Interviewer: What is the target?

Designer: A bacterial transcriptional regulator of the HxlR family. The site is a short loop and its neighboring helices and strands.

Interviewer: Here is the target sequence: MAAKHQDEIRKPTAEITAGCAMGGLLEMLTRPWTLHILWLLSHNGAMRFGALRRAAEGISARILTLRLRTLEEKGFVSRTVKPTNPPEVTYAPTKRMAEMDGFMAQLHALSDKWKREDIGKYLHAADPIPATQPHSEEHDAAA

And the starting nanobody, numbered sequentially: DVQLQASGGGSVQAGGSLRLSCVASQNIDSFQTVGWYRQVPGSQRERVALISEARPHYAGSVEGRFTISRDNAKNSIYLQMNNLKPEDSAVYYCRAFNDDEYWGQGTQVTVSS

Modelled complex:
Amino acid sequence: MAAKHQDEIRKPTAEITAGCAMGGLLEMLTRPWTLHILWLLSHNGAMRFGALRRAAEGISARILTLRLRTLEEKGFVSRTVKPTNPPEVTYAPTKRMAEMDGFMAQLHALSDKWKREDIGKYLHAADPIPATQPHSEEHDAAA
Amino acid sequence: DVQLQASGGGSVQAGGSLRLSCVASQNIDSFQTVGWYRQVPGSQRERVALISEARPHYAGSVEGRFTISRDNAKNSIYLQMNNLKPEDSAVYYCRAFNDDEYWGQGTQVTVSS
Repeated sequence: MAAKHQDEIRKPTAEITAGCAMGGLLEMLTRPWTLHILWLLSHNGAMRFGALRRAAEGISARILTLRLRTLEEKGFVSRTVKPTNPPEVTYAPTKRMAEMDGFMAQLHALSDKWKREDIGKYLHAADPIPATQPHSEEHDAAA
Repeated sequence: DVQLQASGGGSVQAGGSLRLSCVASQNIDSFQTVGWYRQVPGSQRERVALISEARPHYAGSVEGRFTISRDNAKNSIYLQMNNLKPEDSAVYYCRAFNDDEYWGQGTQVTVSS
């Protein structure tokens, strides 16, 4: 076994450089609305176009169509058309998208954790908040 | 106006099993997605398991141990929980969704060492 931990370590620099597979993923994920749509499908499961548009409040139909097309082409979303009258189109997360579920859940949890840490003392310290800042004096209720 | 009634919670020792049930007041055929979420005090609800179009999705912490199913004939959604761990202790809520969402009242699961 040449348990040469050094051989594996000698490659990290080349793998950290820009232009790796992470760059392509980041380019896709940072397009407007893309992460929001992925979150909605991860959280809710399959959704019709109209439900997605209403849940992604503020998105135009054109942008939603473009984002869904890209996500389908990249293998994150499947599109199913039932030949009903009228036709019924549903978008659902794929197996590839399901592999992102842990990432999305962790990001959501961190966002809530950090918001709780920032609420109150830090966010309002710079502004003269009149009578709506209840912790200005005795909030030593628990201590 | 759909009502969901969750049941099947209880206390078990680590390694034990429980089966949660959720009965809807109306046909669940029309819901694209049904599932289970859980919450401990002071935290937000986390997704545990969903069925979308018949395809199940699981949180990584429960994959391989929990199995979600739906029985449209009985208007029911089930969560079979095997090899339970203390960190699975929570209130479990069922949910049904198509364009509107409906929640069950919750059922407590407590897993002791």

Designer: The loop spans target G45 to R48. Every structure and binding change here is a computational prediction, not an observation.

Interviewer: What about S52V with D99S?

Designer: Binder S52, in CDR2, hydrogen-bonds to the backbone of target A46, while D99, in CDR3, grazes target A51 and R54. The predicted effect is negative, with no reliable pose. Valine's lack of a hydroxyl may contribute.

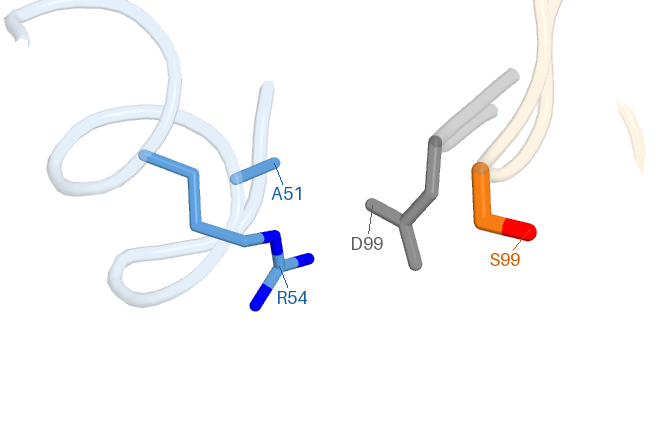
D99S beside target A51 and R54, with the old side chain gray, the new orange and target residues blue. Here and below, any dashes link polar atoms that lie close in one sampled model; the description keeps to bonds found in a majority of the models.

Interviewer: And H57W with R95Q?

Designer: Binder H57 rests on target P93, and R95 hydrogen-bonds to target N44. This design scores below its parent, the best so far, and its placement is uncertain. Glutamine may be too short to keep that bond.

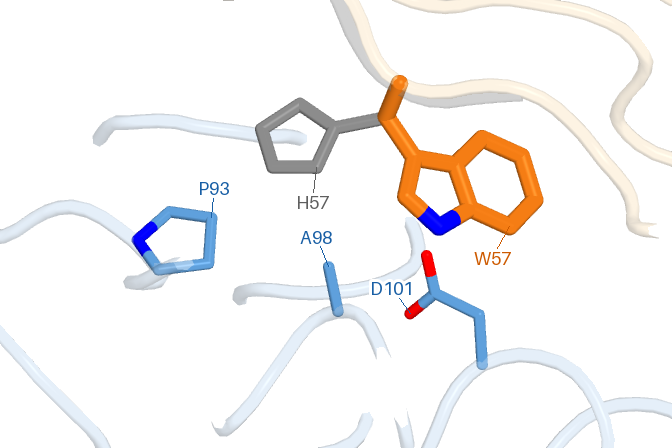
H57W near target P93, A98 and D101.

Interviewer: What does F97L do?

Designer: Binder F97 lies against target M47. The replacement is predicted to boost binding and is kept. Leucine only brushes target N44, A46 and M47, but binder L50 and R95 now meet target N44, and Q32 meets target A46. A smaller residue probably lets its neighbors settle closer.

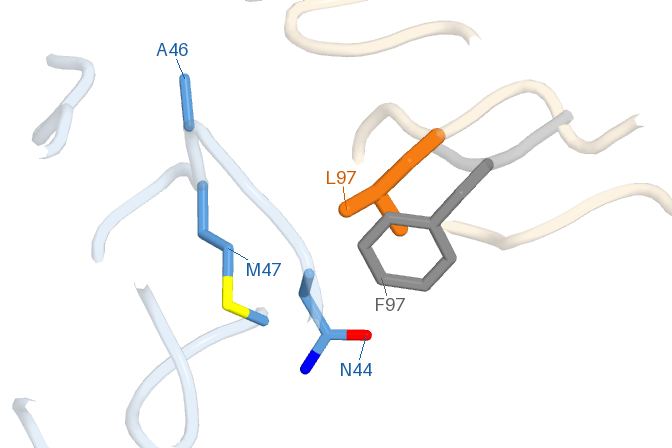
F97L with target N44, A46 and M47.

Interviewer: How about S52T?

Designer: The serine sits against target A46 and bonds to its backbone. Threonine gives a far poorer predicted binder, with no dependable pose. Since the hydroxyl remains, the added methyl may be awkwardly placed for this loop.

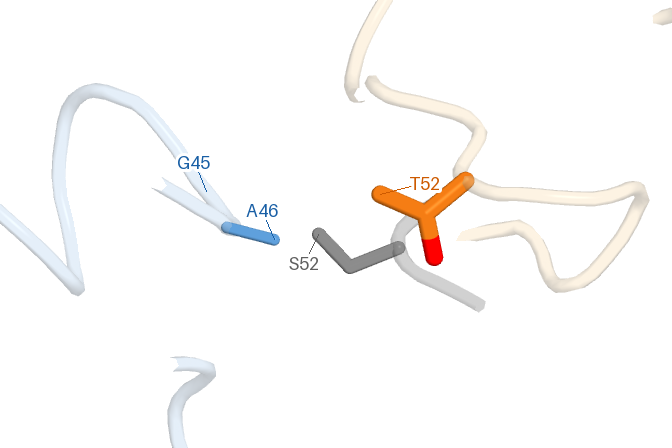
S52T beside target G45 and A46.

Interviewer: And S52G with L97R?

Designer: S52 has that backbone bond, and L97 skims target N44, A46 and M47. The pair is predicted to destabilize the complex greatly, leaving its geometry unclear. Glycine cannot supply the hydroxyl, and arginine may crowd the loop.

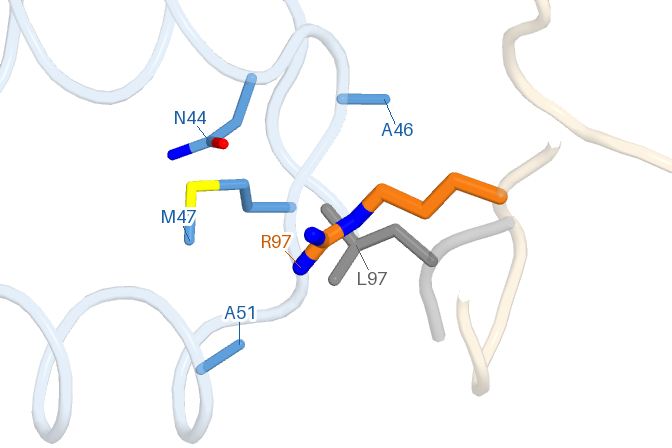
L97R among target N44, A46, M47 and A51.

Interviewer: What happens with L97Q?

Designer: It replaces the same lightly touching leucine and is predicted to diminish binding. Glutamine grazes the same residues, but binder L50 and R95 lose their packing against target N44, as does S52 against target A46. A compact nonpolar residue seems to seat the interface better.

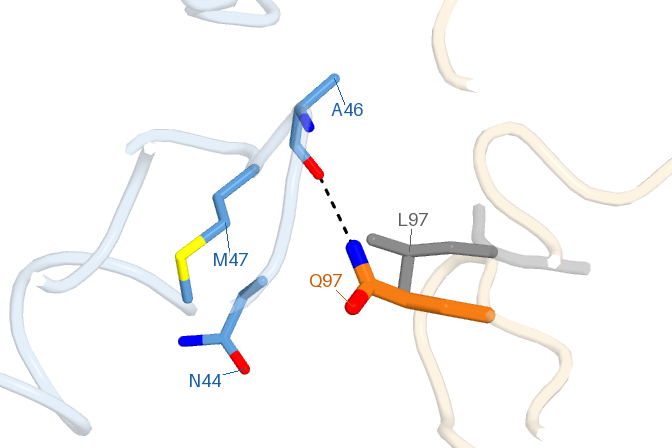
L97Q with target N44, A46 and M47.

Interviewer: And T33S with R55N?

Designer: Binder T33, in CDR1, bonds to the backbone of target A46, while R55 has no lasting contact. The design scores below the parent. S33 bonds to the backbone of target N44 instead and touches target G45, N55 stays free, and binder H57 meets target P93. Threonine's methyl may help orient its hydroxyl.

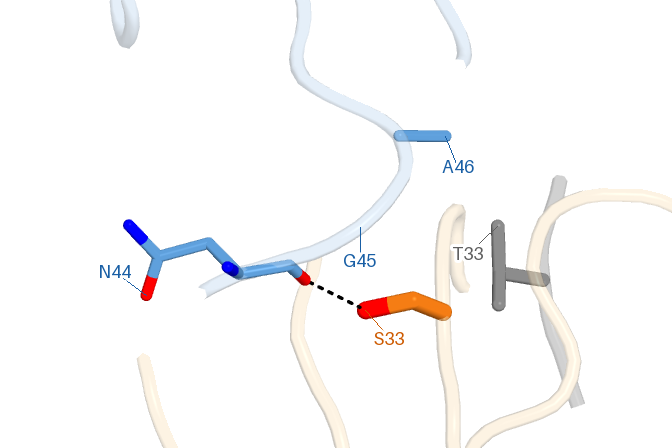
T33S beside target N44, G45 and A46.

Interviewer: What about T33P and E53P?

Designer: T33 holds the backbone of target A46, and E53 just reaches target T80 and T90. The predicted effect is strongly negative, without a trustworthy pose. Proline lacks the hydroxyl and could distort either binder loop.

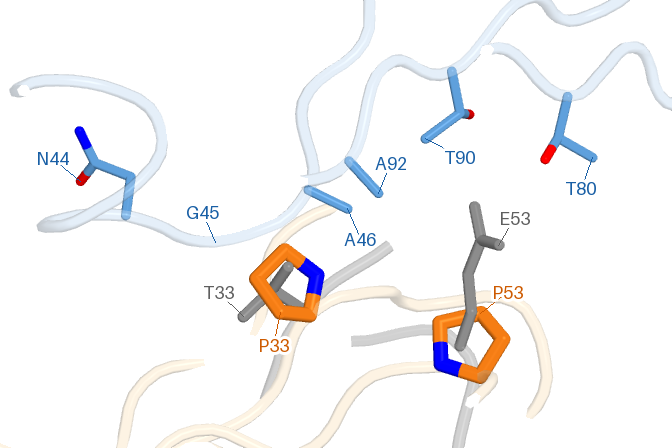
T33P and E53P with target N44, G45, A46, T80 and T90.

Interviewer: And Q32D, T33S and R55G together?

Designer: Binder Q32 lies against target A46 and R48 and hydrogen-bonds to target E88. T33 has its backbone bond, and R55 is unengaged. This scores far below the parent and cannot be placed reliably. Serine may misdirect the bond, or glycine may loosen CDR2.

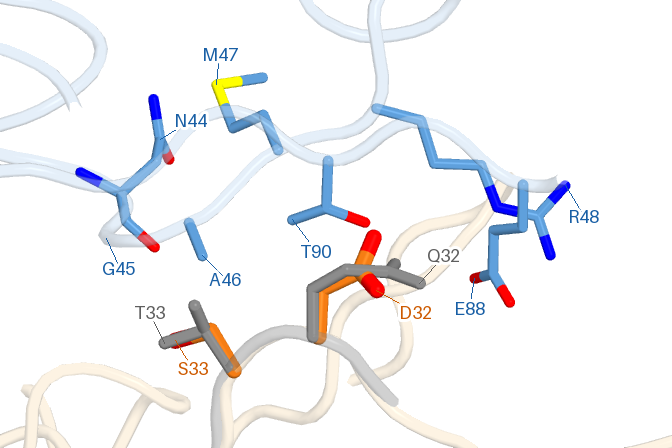
Q32D and T33S near target A46, R48 and E88.

Interviewer: What of Q32D with Y58K?

Designer: Q32 has those same contacts, and Y58 grazes target D101. The pair is predicted to stabilize the complex, giving a new parent. D32 forms a salt bridge with target R48, while K58 finds no steady partner. The charge pairing is a plausible cause, though neither replacement is isolated.

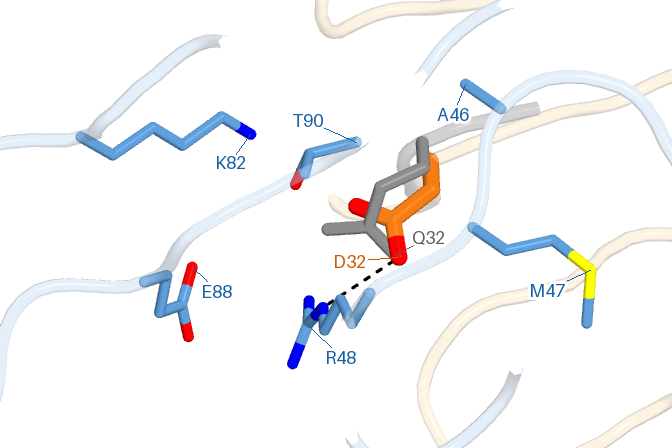
Q32D near target A46, R48 and E88.

Interviewer: How do D32N, R95T and L97Y fare?

Designer: D32 pairs with target R48, R95 bonds to both backbone and side chain of target N44, and L97 skims the loop. They are predicted to diminish binding sharply, with no clear pose. Lost charge, lost reach and added bulk could each contribute.

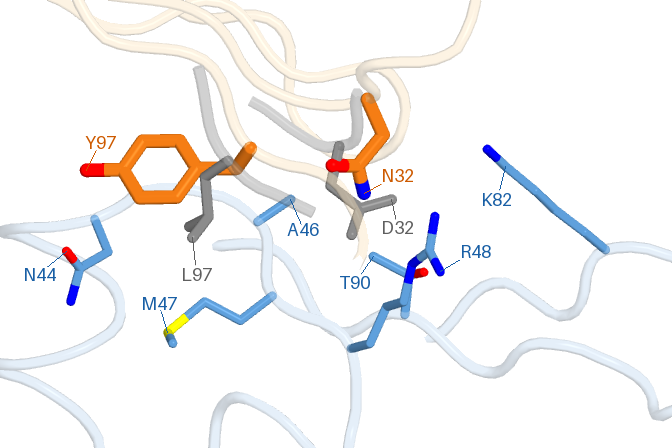
D32N and L97Y with target N44, A46, M47 and R48.

Interviewer: And D32E with S52R?

Designer: The old residues hold target R48 and the backbone of target A46, respectively. This is a much poorer predicted binder whose placement is unresolved. Glutamate may overshoot the salt bridge, or arginine's charge may suit this spot badly.

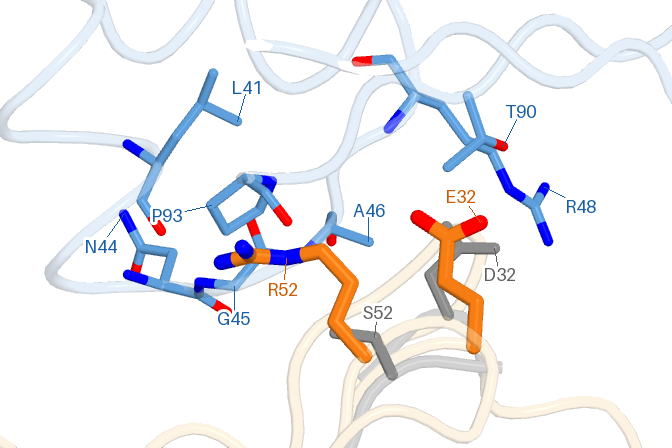
D32E and S52R near target G45, A46, R48 and P93.

Interviewer: What about S52W, R55Y and D99Q?

Designer: S52 has its backbone bond, R55 is free, and D99 now forms salt bridges with target R48 and R54. The predicted effect is positive, and all three carry forward. W52 covers target G45, A46, A92 and P93, and Y55 leans on target K95. Q99 rests on target R48 and retains a backbone hydrogen bond to target R54. A broad ring may repay the lost serine bond as the other replacements at 52 cannot, but the credit cannot be divided.

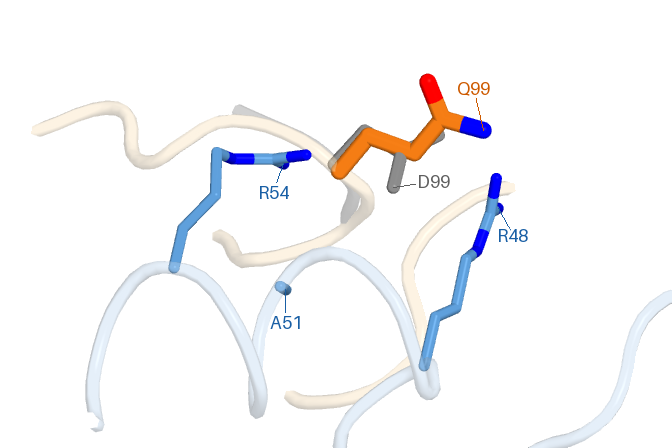
D99Q beside target R48, A51 and R54.

Interviewer: And L50G with D100T?

Designer: Binder L50 presses on target N44, and D100 brushes target R54. The design scores far below the parent. Neither new residue keeps contact and the pose shifts, with binder E53 reaching target S78 and A92 while L97 leaves target M47. Removing leucine probably takes away a support.

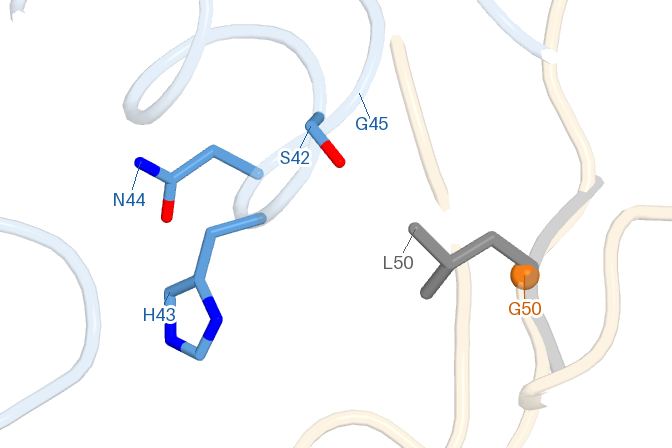
L50G with target S42, H43, N44 and G45.

Interviewer: What follows from H57N and Q99M?

Designer: H57 now touches target A98 and hydrogen-bonds to target D101, while Q99 lies on target R48. This is a better predicted binder and becomes the parent. N57 has no steady contact, but M99 spreads across target R48, G50 and A51, keeping the backbone bond, and binder R47 meets target H43. Methionine's flexible nonpolar chain may outweigh the lost histidine contacts.

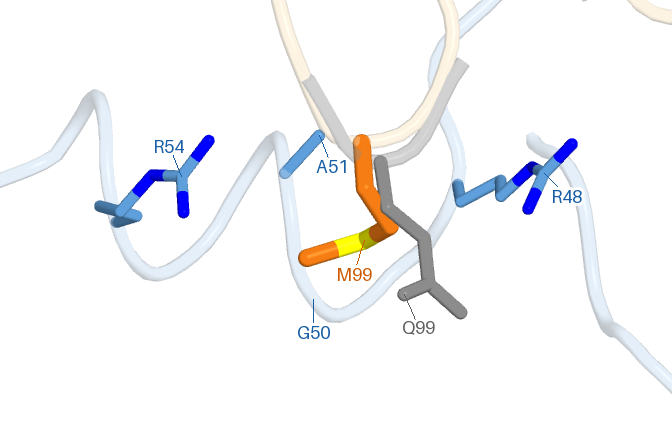
Q99M beside target R48, G50, A51 and R54.

Interviewer: And D32V with N98Q?

Designer: D32 pairs with target R48, and N98 grazes target R48 and A51. These are predicted to destabilize the complex severely. The binder shifts, neither new residue holds contact, and binder R47 and L97 lose their packing on target H43 and M47. The missing salt bridge is the likelier cause.

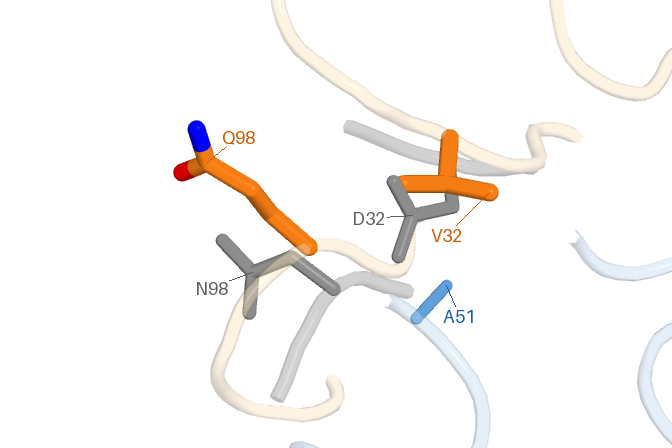
D32V and N98Q with target A51.

Interviewer: What does R95T do alone?

Designer: Binder R95 lies along target N44, bonding to its backbone and side chain. The predicted effect is strongly negative, and no reliable pose emerges. Threonine presumably cannot span that distance.

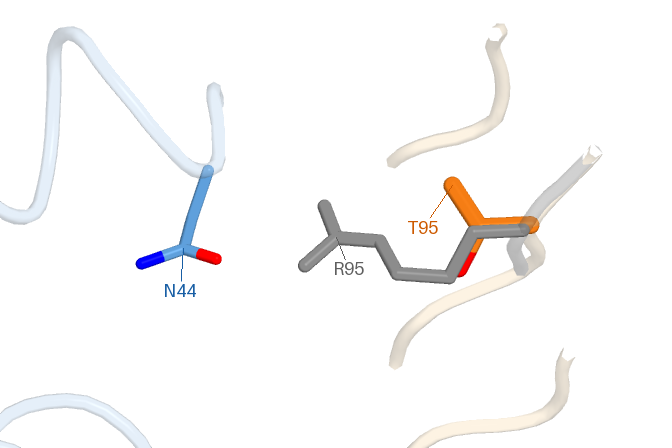
R95T near target N44.

Interviewer: Which design is best overall?

Designer: The one carrying Q32D, S52W, R55Y, H57N, Y58K, F97L and D99M. It scores far above the start, with a confidently predicted interface. Its sequence is: DVQLQASGGGSVQAGGSLRLSCVASQNIDSFDTVGWYRQVPGSQRERVALIWEAYPNKAGSVEGRFTISRDNAKNSIYLQMNNLKPEDSAVYYCRALNMDEYWGQGTQVTVSS

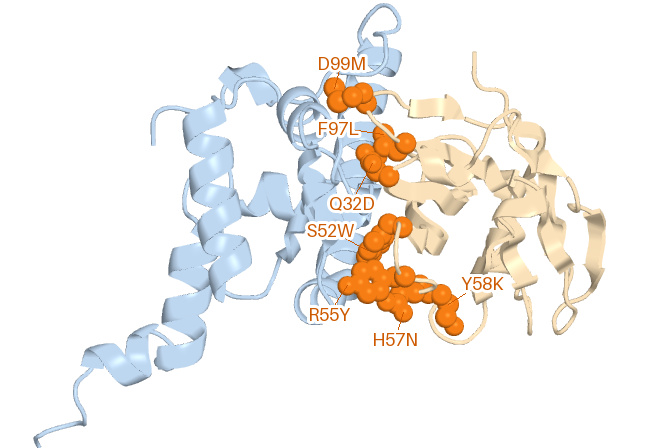
The final complex, with the target pale blue, the binder pale orange and changed side chains as orange spheres.

Interviewer: What does this target want from a binder?

Designer: The predictions favor polar anchors around its loop: a long arginine at binder 95 for target N44, threonine at 33 for the backbone of target A46, and aspartate at 32 for target R48. They also favor fitted nonpolar side chains, namely leucines at 50 and 97, tryptophan at 52 and methionine at 99. The evidence is most direct at 95 and 97, since the other preferences come from combined replacements.

Around that core, binder E53 and D100 pair with target K82 and R54. Framework Y37, Q44 and R47 engage target H43, H108 and D101, respectively, though none of them is varied. The predictions disfavor shortening 95, threonine at 52, and bulky or polar residues at 97. Less certainly, they disfavor removing the charge at 32, stripping 50 to glycine, or placing prolines at 33 and 53.